A phenylalanine on one helix of the target, dephospho-CoA kinase from Halothiobacillus, offers its ring to a 78-residue helical minibinder, in a site otherwise rich in arginines. Every structure here is a model, and every verdict on binding is a prediction drawn from the modelled interface rather than a measurement.

The target sequence: MALFVGLTGGIASGKSTVARLLSARNIPVIDTDLISRELVEPGQPCLNELCQHFGPEILNEDGHLNRKTLREKIFTDSSARAVLETILHPQIRRIAKERAEQSATQAPYVLVVVPLLADPKVQPHYQWLDYVVGVRATPAIQKARLLERPGIDPPLADQMISAQSSDRERDAIVNEWIVNTGDLTTLARQVDQCHHKLLMLTAERTSSE

The starting binder: MMTLDEAIEEIERLDPSERAEFAARFVRENLGLSTLDPIMERAIRAFLSSNSTQEARRDFLRAVIFYAAGDDDYFFSE

Structure prediction before any mutation:
Amino acid sequence: MALFVGLTGGIASGKSTVARLLSARNIPVIDTDLISRELVEPGQPCLNELCQHFGPEILNEDGHLNRKTLREKIFTDSSARAVLETILHPQIRRIAKERAEQSATQAPYVLVVVPLLADPKVQPHYQWLDYVVGVRATPAIQKARLLERPGIDPPLADQMISAQSSDRERDAIVNEWIVNTGDLTTLARQVDQCHHKLLMLTAERTSSE
Amino acid sequence: MMTLDEAIEEIERLDPSERAEFAARFVRENLGLSTLDPIMERAIRAFLSSNSTQEARRDFLRAVIFYAAGDDDYFFSE
Repeated sequence: MALFVGLTGGIASGKSTVARLLSARNIPVIDTDLISRELVEPGQPCLNELCQHFGPEILNEDGHLNRKTLREKIFTDSSARAVLETILHPQIRRIAKERAEQSATQAPYVLVVVPLLADPKVQPHYQWLDYVVGVRATPAIQKARLLERPGIDPPLADQMISAQSSDRERDAIVNEWIVNTGDLTTLARQVDQCHHKLLMLTAERTSSE
Repeated sequence: MMTLDEAIEEIERLDPSERAEFAARFVRENLGLSTLDPIMERAIRAFLSSNSTQEARRDFLRAVIFYAAGDDDYFFSE
């Protein structure tokens, strides 16, 4: 009966802020990036499998994944990224769906954060989502947020924004947009409006069943 | 600023022997020389000297952008 609601959007658009605002309303949030990080914690099967493929040098002395080292291996080995994705992505998808289904018994809807949902390689695996909310910001706002990160200068920020999926590609899958204008009060108001609409859609689904 | 799409189009017009030099210039001029490390530069030159598809070259240069940014999520995201 609960809706499964996807949340997606471009780099530095404000997805995490929207998710936090909805979480504050006791909406369960299933974040695929957090699942990805959990899967490669010390002792996890996925981390062990990565070590089997890439060697133990991808681990720090304390047993945690050295993400910088793994990025370098991906960079220098043309097939390495596909191996990483084959190990991680099926588990991310499985766990995301399981957690969403478990959370659905306790809330009117569940938020599932999938940053790359508009990607044709990703989209087929999330057909169980009932509704997709997109977060977008102008390139100027995205750039300002990226420049807050250490090591990112204006030309690099411009290239990061340009290299990702466009808002046009996301338009094909997004049912409702939240527009981040840079003002938190305005963003919070849009999130409130979106939340109310999602509650109404849940009620409509129940009535039509 | 030359976009990634424009850089890929130019690379396709160039002889294979010219591609590595063009890509290194693209990175320096569009990402700032201060963000280019020796590992990245060697990887760019080695990749563009190989036989690869246009799609593989686009994916590789996109990865260069996010590698330069130190963006862990790009390489691990769904």

That ring is the target's Phe75, cradled by the binder's third and fourth helices. The binder's N-terminus and second and fourth helices meet the target helix bearing Leu156, Gln159, Met160 and Ala163, while its acidic, aromatic tail runs among the arginines. Substitutions are always in the binder, and each candidate is compared with its parent, the best design so far.

Leu31Gln + Tyr74Leu is predicted to weaken binding. In the second helix, Gln31 still touches the target's Leu156 but trades nonpolar contact with Gln159 for a hydrogen bond. In the tail, Tyr74 lay against the target's Arg81 and hydrogen-bonded to it, whereas leucine offers only a backbone bond. Either loss of packing could be responsible, and the starting design stays.

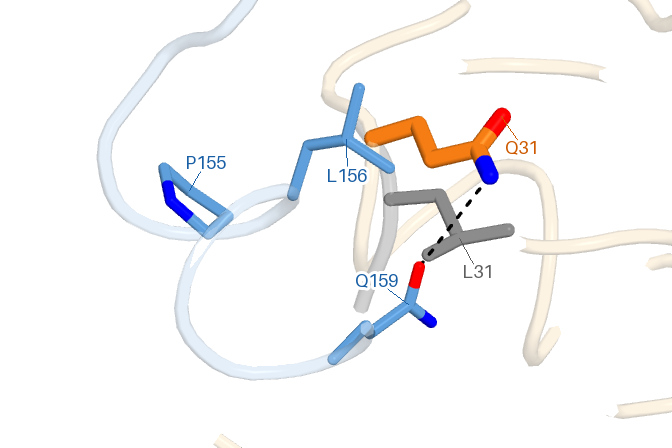
Leu31Gln beside the target's Pro155, Leu156 and Gln159, with the old side chain gray, the new one orange and target residues blue. The close-ups each come from a single predicted structure, whose polar contacts are dashed; the discussion ignores those that don't recur across predictions.

With Asn30Asp, predicted affinity increases. The binder's asparagine touched and hydrogen-bonded to the target's Gln159, while the aspartate, similar in shape but charged, only grazes Gln159 and Pro155. The contacts do not explain the gain, but it belongs to this substitution alone, and the candidate becomes the parent.

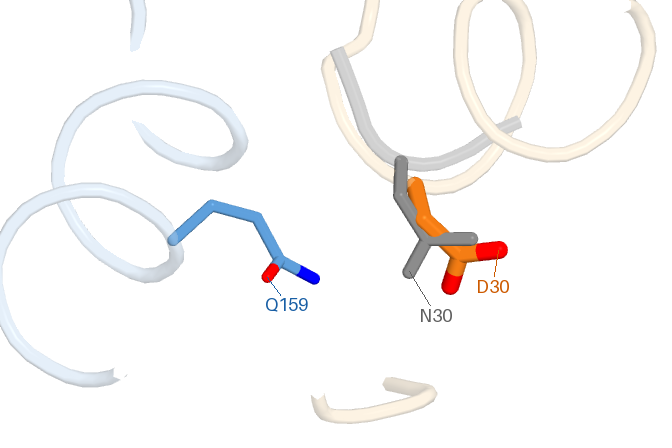
Asn30Asp and the target's Gln159.

Tyr67Ser + Gly70Phe underperforms in silico and is dropped. From the fourth helix, Tyr67 spanned the target's Arg71, Glu72 and Phe75; the much smaller serine no longer reaches Glu72. Phe70 merely brushes the target's Pro150, so it adds little interface while replacing a flexible loop glycine. Both changes are plausible costs.

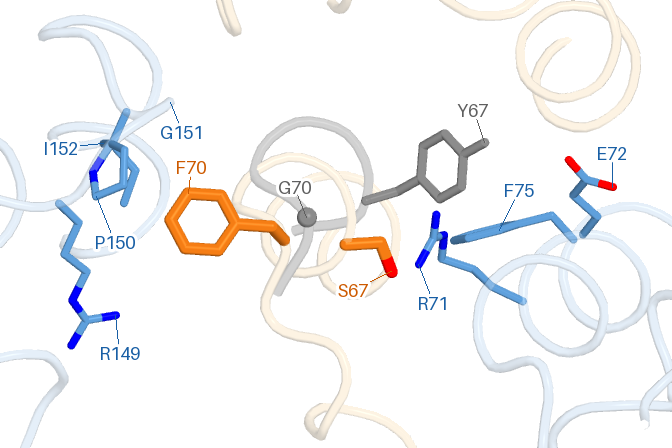
Tyr67Ser + Gly70Phe near the target's Arg71, Glu72, Phe75 and Pro150.

Val27Ile + Ile65Val also comes out behind in the prediction, leaving the parent in place. Position 27 has no lasting target contact either way, and Val65 meets the target's Gln159 and Met160 as isoleucine did. However, the binder's Phe26 and Leu31 lose contact with Gln159 and Leu156 respectively, suggesting a looser fit along this helix.

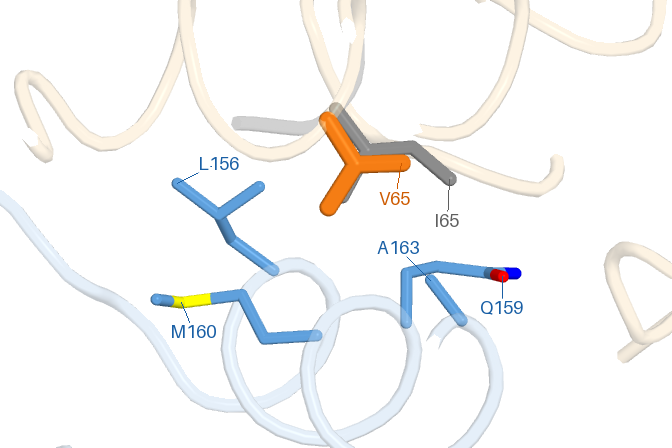
Ile65Val with the target's Leu156, Gln159, Met160 and Ala163.

Phe26Trp + Arg62Lys is a far better predicted binder and takes over as parent. In the fourth helix, Lys62 keeps arginine's hydrogen bond to the backbone of the target's Ala163 and also rests against that residue. Trp26, in the second helix, touches the target's Gln159 less than phenylalanine did, though the binder's Asp30 gains a backbone hydrogen bond to it. Better seating against this helix is a reasonable inference, but neither substitution can take the credit alone.

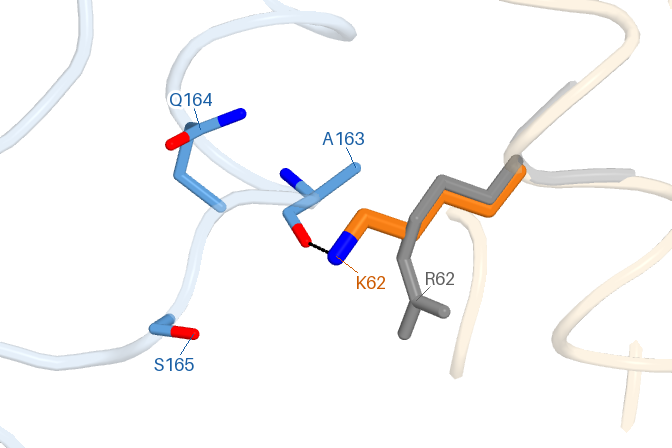
Arg62Lys beside the target's Ala163, Gln164 and Ser165.

Phe76Trp + Glu78Asp leaves predicted affinity about level and is not kept. Trp76 fills the same pocket of the target's Arg67, Leu70 and Leu84, adding Leu65 and Leu88 but losing a backbone bond to Ser36. The shorter Asp78 retains the salt bridge to the target's Arg93 and hydrogen-bonds to Tyr126, while letting go of His89 and Val122. Gains and losses may cancel.

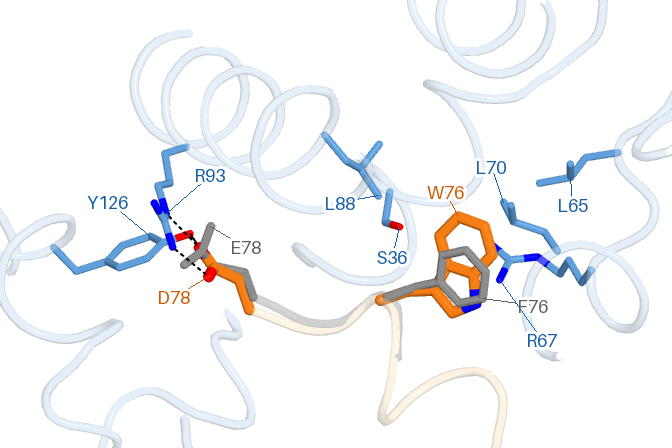
Phe76Trp + Glu78Asp among the target's Ser36, Leu65, Arg67, Leu70, Leu88, Arg93 and Tyr126.

For Tyr74Trp + Glu78Thr the prediction is again essentially unchanged, and the parent stands. Trp74 only skims the target's Arg81. Thr78 gives up the glutamate's contacts, including the Arg93 salt bridge and the backbone bond to Leu116, and settles against the target's Ile92. Those terminal interactions apparently matter less than their appearance suggests.

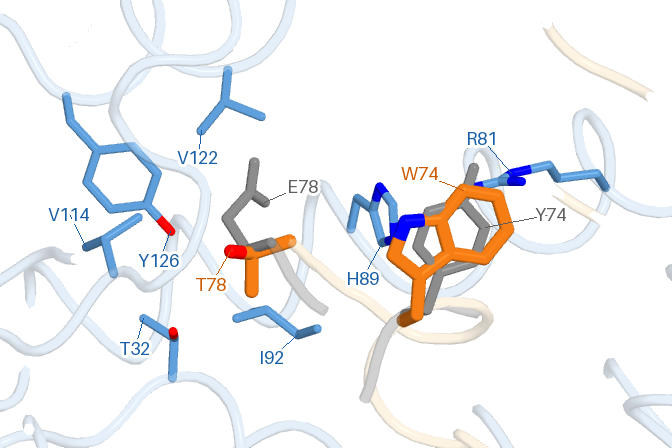
Tyr74Trp + Glu78Thr near the target's Arg81, His89, Ile92, Val122 and Tyr126.

Leu36Ile makes no appreciable difference in silico and is set aside. This loop position has no persistent contact with the target as either isomer.

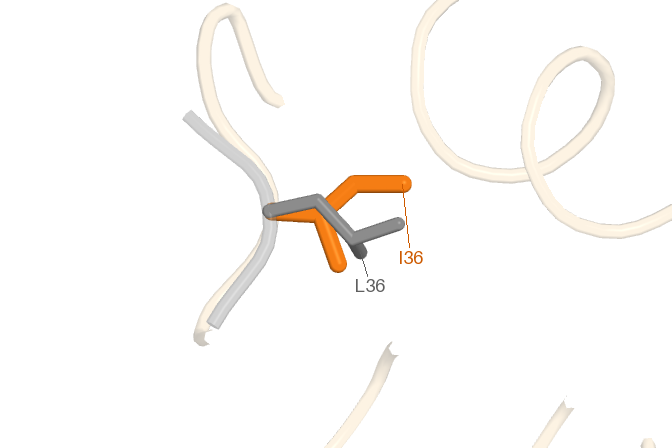
Leu36Ile, with no target residue close enough to be drawn.

Ile39Val ties with the parent in the prediction and is not adopted. The isoleucine, in the third helix, only grazed the target's Glu72 and Thr76, and valine still grazes Thr76, so little is at stake.

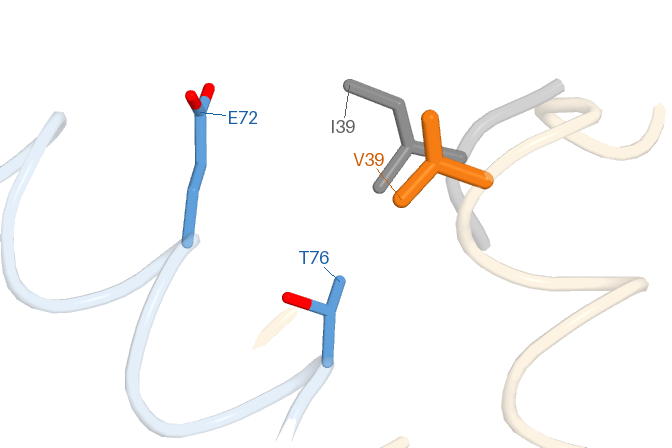
Ile39Val beside the target's Glu72 and Thr76.

With Ala69Leu + Asp71Arg, predicted affinity decreases sharply, and the candidate is discarded. In the parent, Ala69 nestles among the target's Ile152, Leu156 and Met160, and Asp71 forms a salt bridge with Arg149. The candidate cannot be placed reliably on the target, so its contacts are unknown. Leucine probably crowds a shallow recess, and arginine would face a like charge; either might suffice.

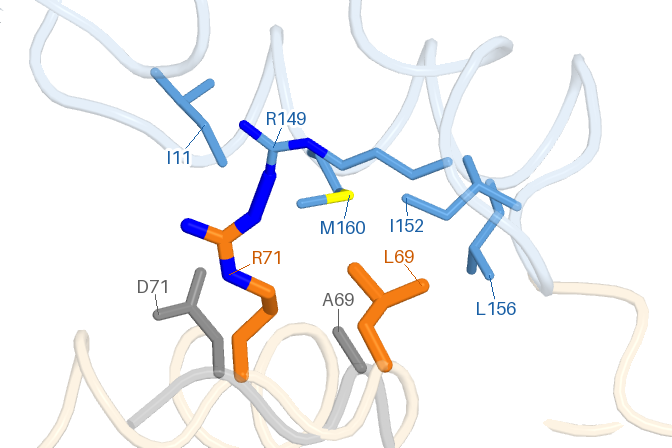
Ala69Leu + Asp71Arg with the target's Ile11, Arg149, Ile152, Leu156 and Met160.

Val27Ile + Asp30Asn is a poorer predicted binder and goes no further. Ile27 again stays clear of the target. Asn30 loses the backbone bond to the target's Gln159, and the binder's Asp72 loses its salt bridge to Arg67. This agrees with the earlier preference for aspartate at 30, although Ile27 may contribute.

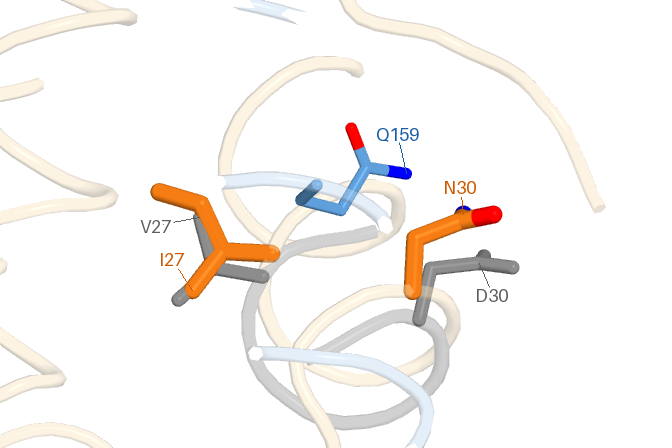
Val27Ile + Asp30Asn, with the target's Gln159.

Asp30Pro + Leu31Ala falls far behind in the prediction and is rejected. The backbone bond from position 30 to the target's Gln159 disappears, as does leucine's packing against Leu156 and Gln159, leaving only glancing contacts around Asp153 and Pro155. Proline lacks an amide hydrogen and may distort the second helix, while alanine is probably too short to replace leucine.

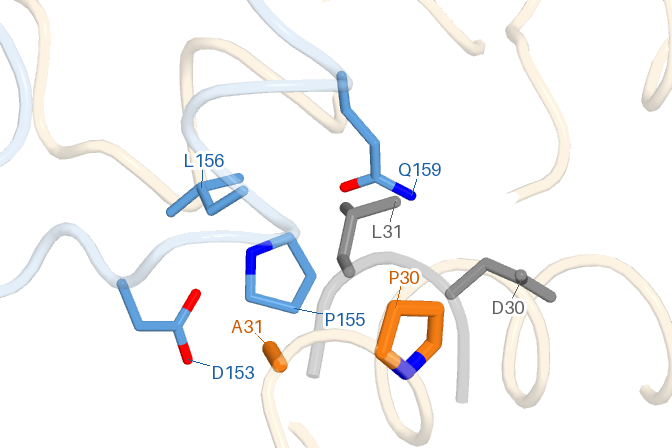
Asp30Pro + Leu31Ala facing the target's Asp153, Pro155, Leu156 and Gln159.

Met2Phe + Tyr74Asp underperforms the parent in silico and is not retained. Phe2 keeps the backbone bond to the target's Gln159, but the binder's Met1 loses Asp158 and Gln159, and Lys62 loses its bond to Ala163. Asp74 replaces tyrosine's packing and hydrogen bond with a salt bridge to the target's Arg81. That new ion pair is not enough to carry the combination.

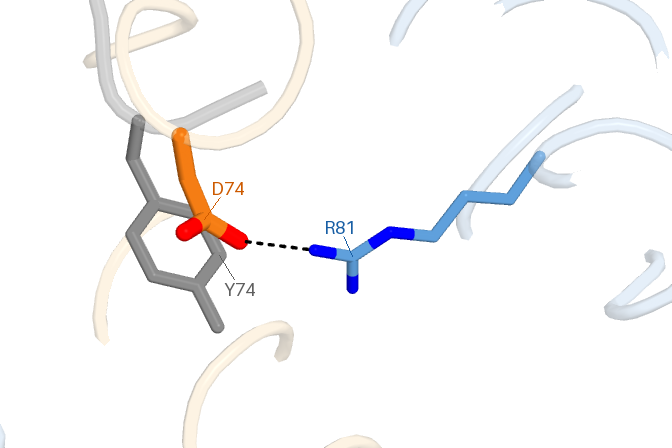
Tyr74Asp and the target's Arg81.

Ala24Leu + Val27Ala is predicted to strengthen binding and becomes the parent. Neither second-helix position holds a target contact, before or after. Elsewhere, the binder's Ala63 and Phe75 gain contact with the target's Phe75, and Ile39 with Glu72, while Leu31 releases Leu156 and Asp72 loses packing against Arg67. The effect is presumably indirect, perhaps through repacking of the binder's helices.

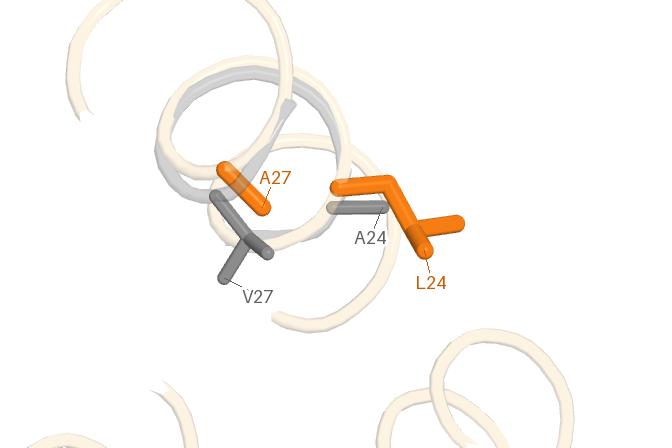
Ala24Leu + Val27Ala, with no target residue near enough to be drawn.

Phe60Trp + Gly70Thr comes out behind in the prediction and is not carried forward. Trp60 still lies against the target's Phe75 and adds a hydrogen bond to its backbone, but the binder's Ala63 and Phe75 lose touch with that residue. Thr70, like glycine, only grazes the target's Arg71. The larger ring may disturb the cradle, or the loop may need glycine.

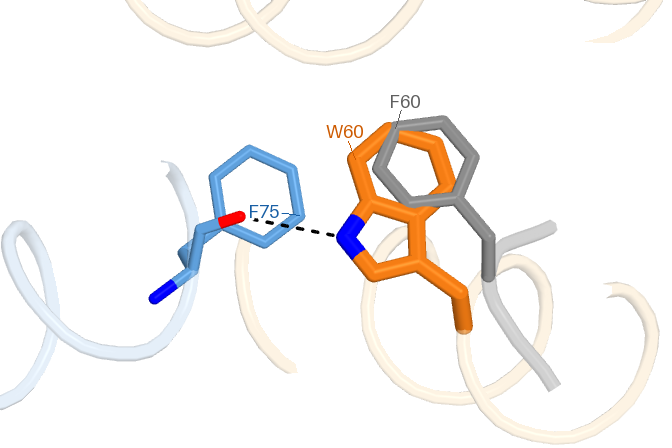
Phe60Trp + Gly70Thr, with the target's Phe75.

The best design overall carries Ala24Leu + Phe26Trp + Val27Ala + Asn30Asp + Arg62Lys. It is a far better predicted binder than the starting design, and its interface is modelled with confidence.

Its sequence: MMTLDEAIEEIERLDPSERAEFALRWAREDLGLSTLDPIMERAIRAFLSSNSTQEARRDFLKAVIFYAAGDDDYFFSE

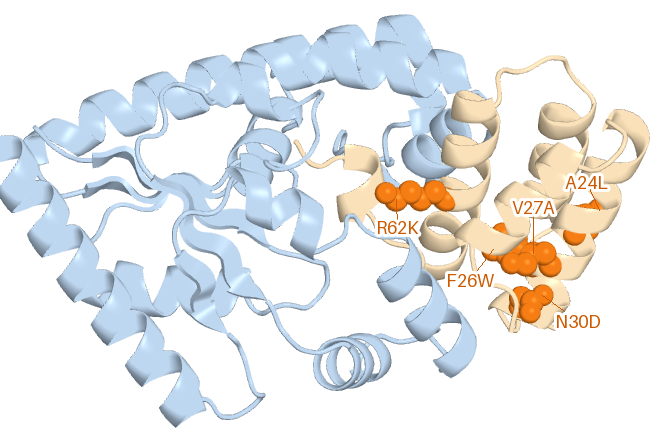
The final complex, with the target pale blue, the binder pale orange and the side chains that differ from the start as orange spheres.

The predictions favor a nonpolar cradle for the target's Phe75, built from the binder's Met40, Ala43, Phe60, Ala63, Val64 and Tyr67. Along the target helix from Leu156 to Ala163, they favor hydrophobic Leu31 and Ile65, a small Ala69, Asp30 beside Gln159, and Lys62 reaching the Ala163 backbone, in company with Trp26. Behind the interface, Leu24 with Ala27 is preferred.

In the favored models, the binder's Asp71 and Asp72 pair with the target's Arg149, Arg67 and Arg71, and aromatic side chains sit at binder positions 74 and 76, while positions 36, 39 and 78 tolerate the changes tried. The combinations to avoid are those that crowd position 69 and reverse the charge at 71, put proline at 30, replace Leu31 or Gly70, or remove the ring at 67 or 74. Because these changes were tested in pairs, their individual costs remain inferences.